The target was nucleoside-diphosphate kinase from Bacillota.

Target sequence: MSSKTFIILKPDALERGLVDQITGRFLKAGFKIEHIHYRVVDYRLIKEHYKEVILREGEGFKDWLKIAFVGKPTIPMILGHDSDDGITIARELIGHYRPDRAKPGTIRHDYGIPVLDQNMPSMNLIHASDSQDAYNKEKNLWFKATLY

Starting minibinder: MSDDDDSDDDDELTEKQKKLLKKLLKEHNENGAEVSEEQVAKFIKALPKLGIEFDEDGNIVVSVDDDDE

Backbone model:
């Protein structure tokens, strides 16, 4: 049995020089890189990626996306795993989106910076798909980058 | 480590890597992106260590069953 998931190394992971360390965590956990890209984000891409969050959180989140992502590099990847639960394994490896709630040994606990600004969403190193449906949508979006 | 005046890889890209570098820089600079040549080259140099190859046009190709040429 095998499975796939989709992740993005976010701009903060690249700025802090954590690409090798984070990627190494996935490789040690049995993931294999099947596709990798280097994407400088434009607003249309990131707006579509987070459209459901935008609907929930409103215009302040859109402004934060522009500051945090637009014009900045990311590394999207499709990862394979020999088990049938790679999506779950990847999300457990990453940890809770708040580093202060992430368990020790997860990427966000070990490398994350606690958010001190109550008005800013946390840039927290990595995105990982949370379901098979999200995986399908997100891989198509990021590896076919031209959506209008 | 021997302080990285190590070998050929620090300052030289293969011809395939140079094609990918030019491609990524052109694509992103045309969009006004904050992309430095140094950062893109570092990304490109890391790809072979991860088992990732390039085709003759400089595109990233990942294969689990690639034959030796």
């Amino acid at each position: 049995m095998s499975s796939k998931t989709f992740i993005i190394l976010k701009p903060d992971a690249l700025e802090r020089g954590l690409v090798d360390q984070i990627t190494g965590r996935f490789l040690k956990a049995g993931f294999k890189i099947e596709h990798i890209h280097y994407r400088v984000v434009d607003y249309r891409l990131i707006k579509e990626h987070y459209k459901e969050v935008i609907l929930r959180e409103g215009e302040g989140f859109k402004d934060w996306l522009k500051i945090a992502f637009v014009g900045k590099p990311t590394i999207p990847m499709i990862l394979g795993h020999d088990s049938d639960d790679g999506i779950t394994i990847a999300r457990e490896l990453i940890g809770h989106y708040r580093p202060d709630r992430a368990k020790p040994g997860t990427i966000r606990h070990d490398y994350g910076i606690p958010v001190l600004d109550q008005n800013m969403p946390s840039m927290n190193l990595i995105h990982a798909s949370d379901s098979q449906d999200a995986y399908n949508k997100e891989k198509n979006l990021w590896f076919k980058a031209t959506l209008y | 480590m021997s302080d990285d005046d190590d070998s050929d890889d620090d300052d030289e890209l293969t011809e395939k890597q140079k094609k990918l570098l030019k491609k990524l820089l052109k694509e992103h600079n045309e969009n006004g992106a904050e992309v430095s040549e140094e950062q893109v080259a570092k990304f490109i140099k890391a790809l072979p260590k991860l088992g990732i190859e390039f085709d003759e046009d400089g595109n990233i190709v990942v294969s689990v069953d690639d034959d030796d040429e």

All structures and binding effects described here were predicted by a model, and none should be taken as an experimental finding.

The first mutant made the swaps E34V, V40I and V62T in the starting binder and ranked about the same. Neither sequence could be placed on the target with confidence, so there were no reliable contacts to compare. The starting design remained the current lead.

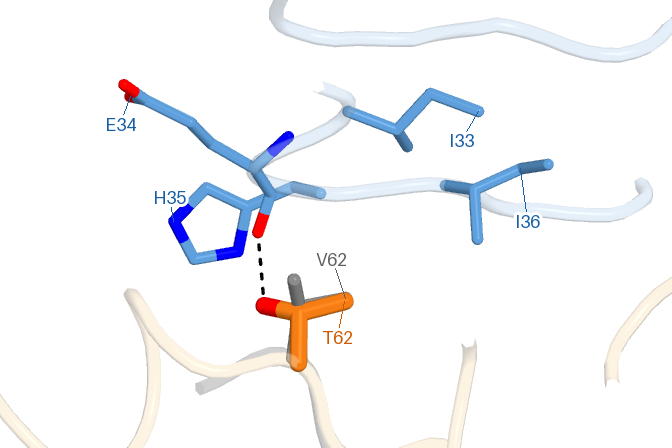
The binder's V62T swap is shown near target I33, E34, H35 and I36, with the old side chain gray, the new one orange and target residues blue. Each close-up shows one of several predicted models, with close polar atoms joined by dashes; the text counts only contacts that most of the models share.

With H28N and A33M, computed binding went up, and a defined complex emerged. N28, in the binder's first helix, hydrogen-bonded to the backbone of target Y38 and V40 and rested against that valine. M33, in the following loop, lay across target V40, V41 and D42. An asparagine amide suits exposed backbone groups, and methionine can cover surface beyond the reach of alanine, so either swap could have helped settle the binder. Both were carried forward.

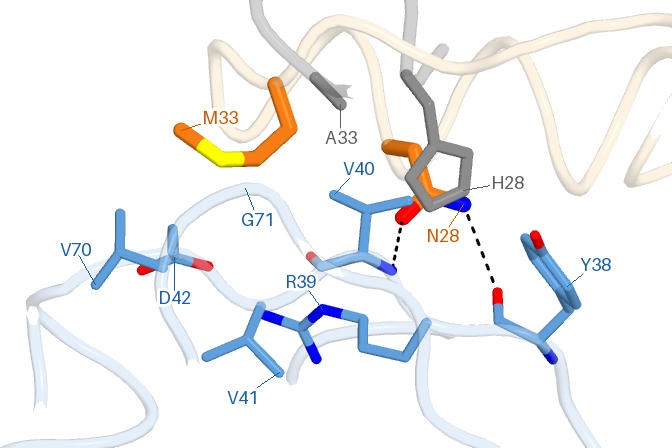
H28N and A33M are shown with target Y38, R39, V40, V41, D42, V70 and G71.

Adding L24I, F54L and N59E gave a mutant that ranked better. In the first helix, L24 had only grazed target H37 and Y38, whereas I24 packed against Y38, perhaps because its branched shape fitted the ring more closely. Loop positions 54 and 59 had no lasting contact with the target before or after. The binder also shifted, and its E27 lost contact with target T146, so the gain could not be assigned to one swap. This mutant became the current lead.

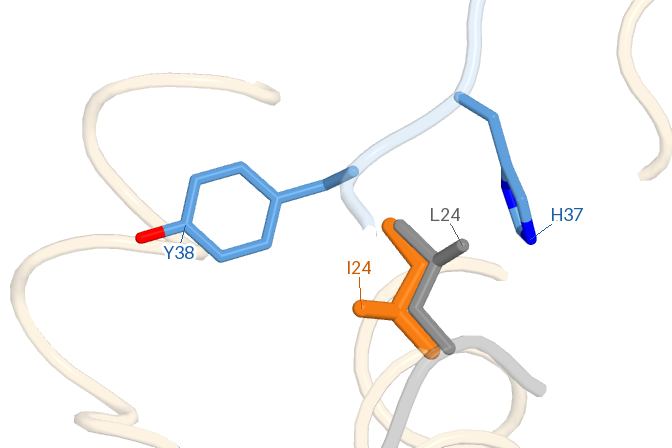
L24I is shown beside target H37 and Y38.

The combination of N31S, F43L and L47A was expected to hurt binding severely. In the binder's second helix, F43 had packed against target I36, H37, Y38 and I75, and L47 against I36. The mutant bound in a different orientation in the model, with L43 on target V40 and P73 and A47 just reaching Y38. S31, in the first helix, hydrogen-bonded to target D42 and, through backbone, to R44, where N31 had made only glancing contacts. Those bonds apparently could not make up for leaving the hydrophobic patch around target I36, and the swaps were dropped.

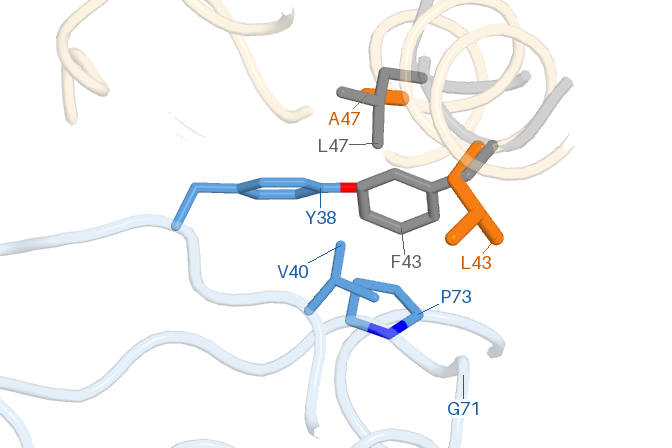
F43L and L47A are shown with target Y38, V40, G71 and P73, with the old binder laid onto the new pose.

Computed binding fell sharply with E34D, F43T and V64I, and the model could no longer position the binder reliably. In the binder's loops, E34 had merely brushed target V40, and V64 had made no stable contact. F43T was therefore the likeliest cause, since a small, polar threonine offers little of the surface that the ring had presented to target I36, Y38 and I75. The current lead was kept.

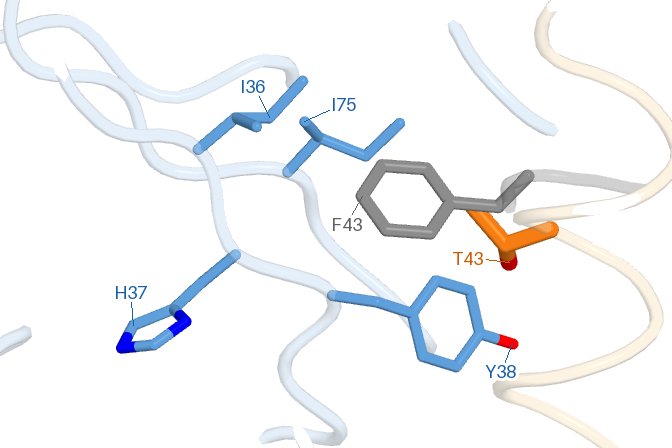
F43T is shown with target I36, H37, Y38 and I75.

A mutant carrying V35L, F43I and L47F ranked far worse and also lacked a dependable binding mode. Each swap altered a packing residue: loop residue V35 had rested on target V40, while F43 and L47 had shared target I36. All the replacements were hydrophobic, which suggested that shape mattered as well as nonpolar character. A ring at position 47 did not rescue a binder lacking one at 43, and none of the swaps was retained.

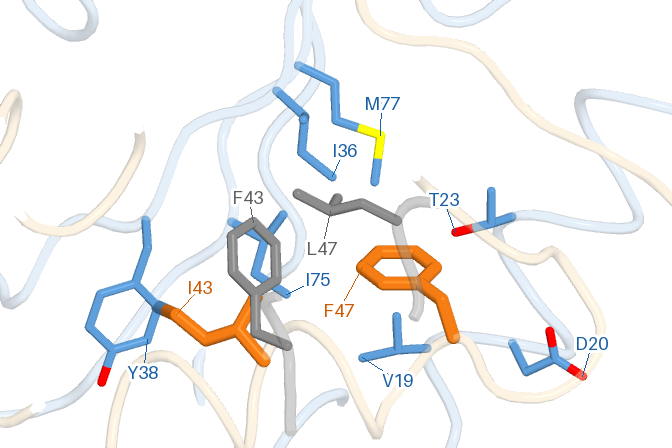
F43I and L47F are shown among target V19, D20, T23, I36, Y38, I75 and M77.

The swaps S36D, K49R and I60V produced what was expected to be a stronger binder. In the second helix, K49 had not engaged the target consistently, but R49 formed a salt bridge with target D20. Arginine's longer reach and broad guanidinium group may have made that pairing easier. In the loops, V60 preserved the packing of I60 on target I36, and position 36 stayed out of contact. The salt bridge was the most visible gain, though it was not tested alone, and all three swaps entered the current lead.

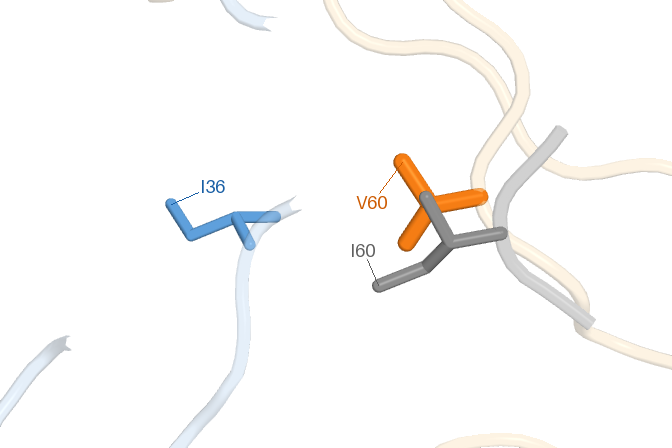
The binder's I60V swap is shown against target I36.

Next came E27D, V35A and E69Q, which together were superior by the score. In the first helix, E27 had hydrogen-bonded to target H37, whereas the shorter D27 packed against it. In the loop, V35 had by now only skimmed target V40, and A35 lightly touched both Y38 and V40. Position 69, at the binder's C-terminus, made no steady contact in either form. These contacts did not explain the improvement, but the mutant took over as the current lead.

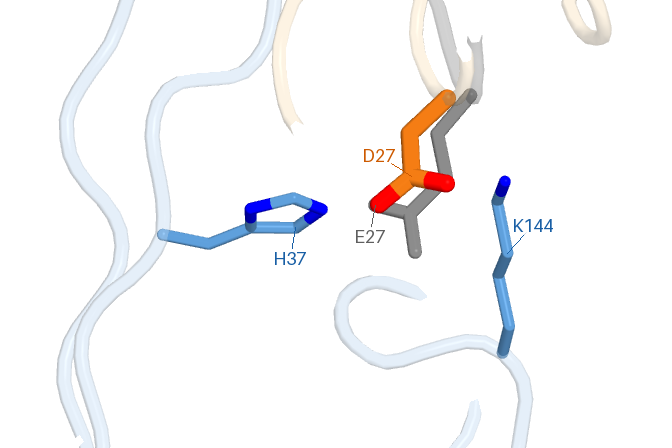
E27D is shown with target H37 and K144.

Introducing E34K, S63Q and D66A left computed binding essentially unchanged. All three lay in binder loops. K34 grazed target V40 as E34 had, Q63 gained a faint contact with target K32, and position 66 remained unengaged. The tolerance of a charge reversal at 34 was consistent with a side chain at the edge of the interface. The current lead stood.

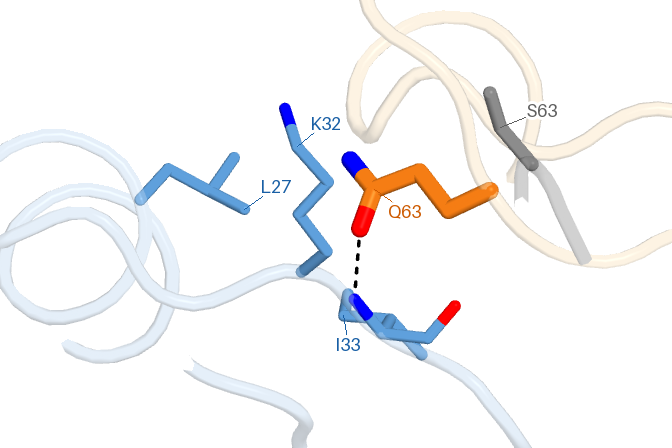
S63Q is shown near target L27, K32 and I33, with the old binder laid onto the new pose.

The mutant with D27E, V40Q and F43S was far inferior by the score, and no credible complex was predicted. In the current lead, the binder's V40 and F43, both in the second helix, packed on target Y38, with F43 also covering I36 and I75. Making both polar probably stripped away much of the hydrophobic contact. D27E, facing target H37, was a less likely cause because earlier leads had docked with glutamate there. The mutant was discarded.

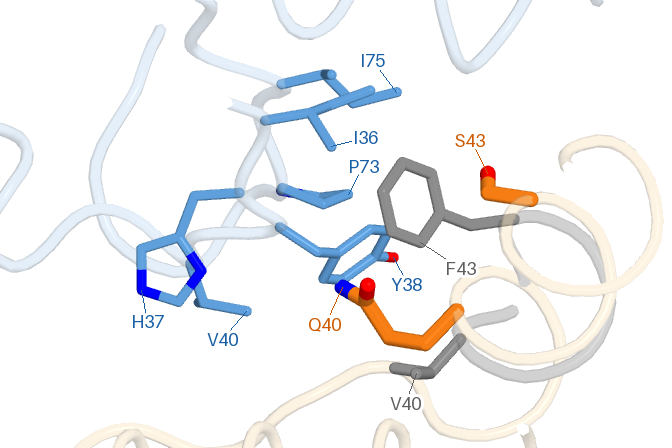
F43S and V40Q are shown with target I36, H37, Y38, V40, P73 and I75, with the mutant laid onto the earlier design's pose.

Pairing Q39M with S63Q made no appreciable difference to the ranking. In the second helix, M39 made the same marginal contact with target Y38 as Q39, so the more hydrophobic side chain seemed to find little extra surface to cover. Loop residue Q63 had no persistent partner, like the serine it replaced. Neither swap was adopted.

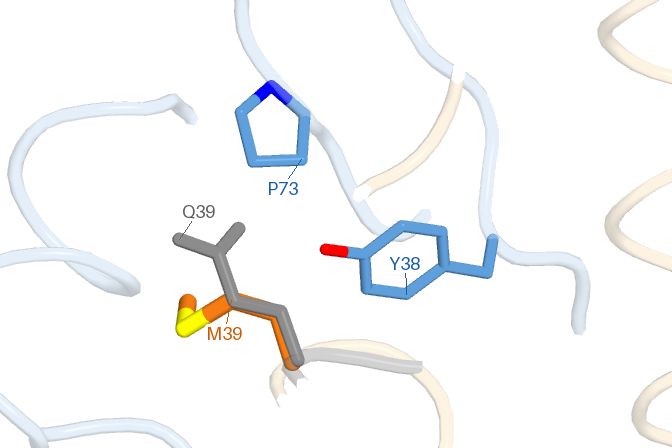
Q39M is shown near target Y38 and P73.

E34K and S63Q, this time without D66A, were expected neither to help nor to hurt. K34 again brushed target V40, and Q63 made no steady contact. Elsewhere, the binder's D27 gained a hydrogen bond to target H37, with no evident benefit. The similar result with and without D66A suggested that this swap also mattered little. The current lead was unchanged.

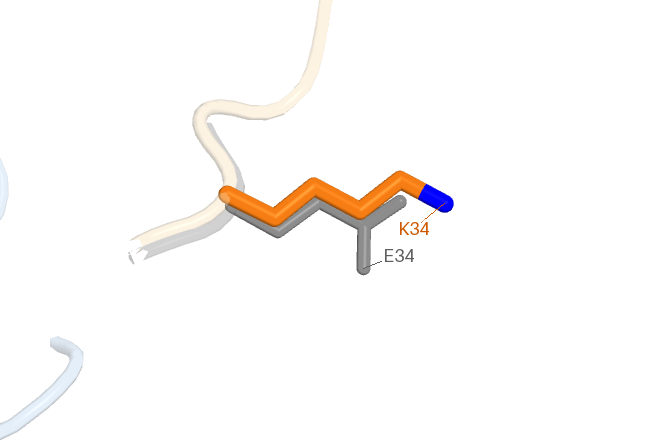
The binder's E34K swap is shown, with no target residue close enough to be drawn.

With A35W, F43M and R49K, the mutant was expected to be a much weaker binder, and its placement became uncertain. Tryptophan added considerable bulk where A35 had sat close to target Y38 and V40. Methionine replaced the flat ring on target I36, Y38 and I75 with a flexible chain, and R49K removed the arginine paired with target D20. Earlier leads had docked with K49, so crowding at 35 or loss of the ring at 43 seemed the more plausible explanation. The swaps were set aside.

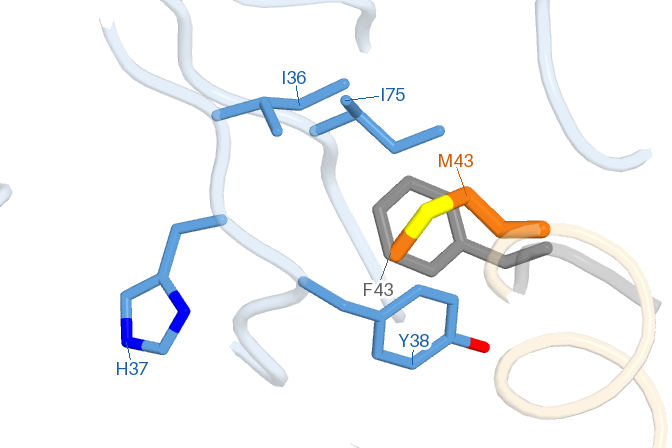
F43M is shown with target I36, H37, Y38 and I75, with the mutant laid onto the earlier design's pose.

Computed binding went down with E30A, M33A and V40I. The binder's M33 had spanned target V40, V41 and D42, but A33 reached only V40. The binder's I40 still packed on target Y38, and position 30, in the first helix, stayed off the target. Elsewhere, binder L54 gained contact with target I36, and V60 took over from V62 against target E34. The reduced coverage at 33 was a reasonable explanation, although the other swaps could have contributed. The current lead was retained.

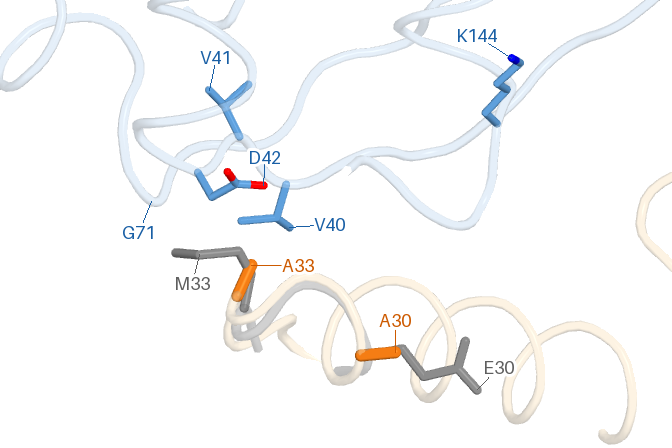
M33A and E30A are shown with target V40, V41, D42, G71 and K144.

Combining E30W, V40L and V62S gave a far worse rank. Loop residue V62 had packed against target E34, a contact that the smaller, polar S62 lost. L40 remained on target Y38, and W30 found no stable partner despite its size. The binder shifted, and its L54 came onto target I36. The lost packing at 62 or a poorer fit of leucine at 40 may have been responsible, and the mutant was not taken forward.

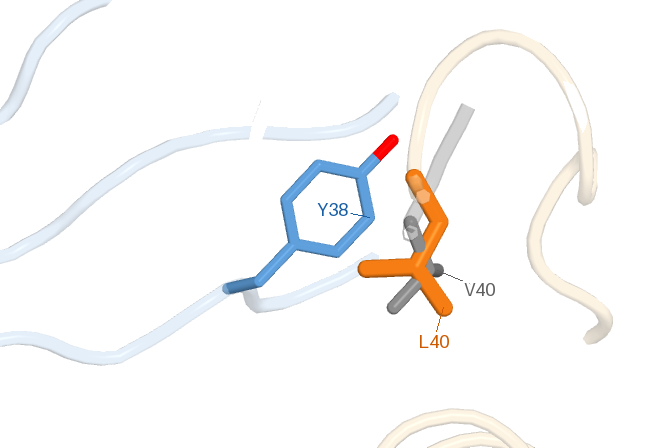
The binder's V40L swap is shown against target Y38.

The mutant bearing N31D, R49Q and L50F ranked about level with the current lead. N31 had lightly touched target R39, D42 and K144, whereas D31 formed salt bridges with R39 and K144 but sat near the like-charged D42. Q49 gave up the salt bridge to target D20 and only grazed D20 and L27. In the same helix, F50 extended the packing of L50 from target T23 to V19, D20, L27 and I33 as well. Gains and losses may have cancelled, and the swaps were not kept.

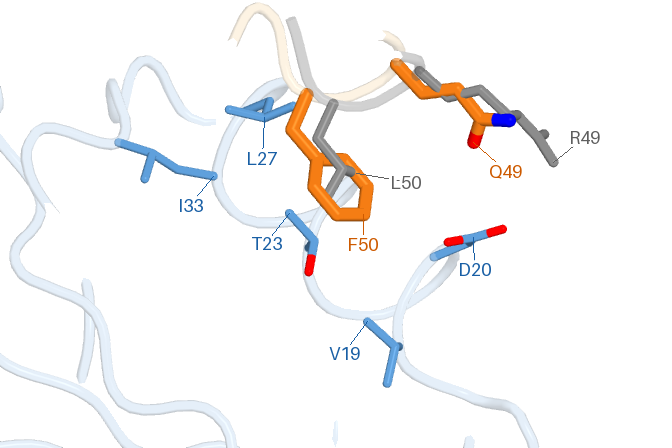
L50F and R49Q are shown with target V19, D20, T23, L27 and I33.

Computed binding dropped steeply with I24A, A35Q and V62S, leaving no trustworthy model of the complex. The swaps shortened the side chain that had packed on target Y38, placed a longer polar one near target Y38 and V40, and removed the valine resting on target E34. V62S had now appeared in two mutants with large predicted losses, though never alone. The current lead was again kept.

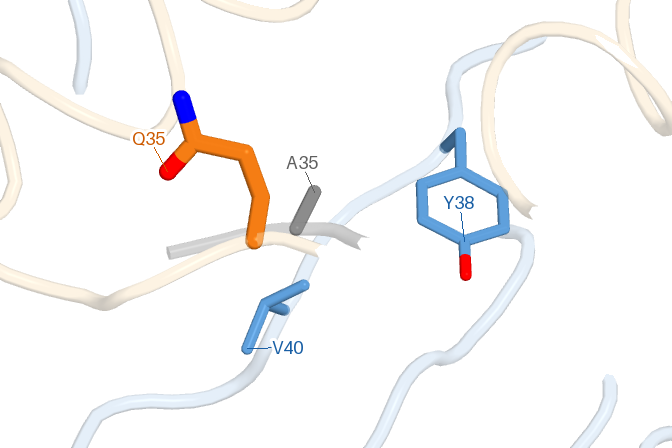
A35Q is shown beside target Y38 and V40.

The best design overall was the eighth mutant, which ranked far better than the start and had a confidently predicted interface. It carried L24I, E27D, H28N, A33M, V35A, S36D, K49R, F54L, N59E, I60V and E69Q.

Final sequence: MSDDDDSDDDDELTEKQKKLLKKILKDNNENGMEADEEQVAKFIKALPRLGIELDEDGEVVVSVDDDDQ

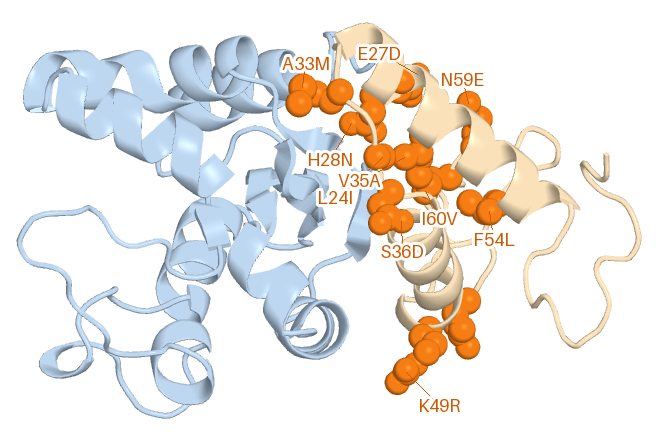
The whole final complex is shown with the target pale blue, the binder pale orange and the side chains that differ from the start as orange spheres.

Taken together, the predictions favored hydrophobic coverage of target I36, Y38 and I75, centered on the binder's F43. Every mutant that replaced this phenylalanine, whether with leucine, threonine, isoleucine, serine or methionine, ranked far worse, although each also carried other swaps. Branched nonpolar side chains surrounded it: binder I24 and V40 on target Y38, I52 on target I33 and I36, V60 on target I36, and V62 on target E34.

Along the target's stretch from H37 to D42, the favored arrangement had binder D27 against H37, an asparagine at 28 to hydrogen-bond with the backbone, and a long nonpolar methionine at 33. On the target helix, binder R49 paired with D20 and L50 packed on T23, although a mutant without that salt bridge held its rank when it gained other contacts. The swaps tried at binder positions 34, 39, 63 and 66 made little difference. Subject to the same caution about combined swaps, the predictions argued against losing the ring at 43, shrinking 24 or 33, putting polar side chains at 40 or 62, and placing anything larger than valine at 35.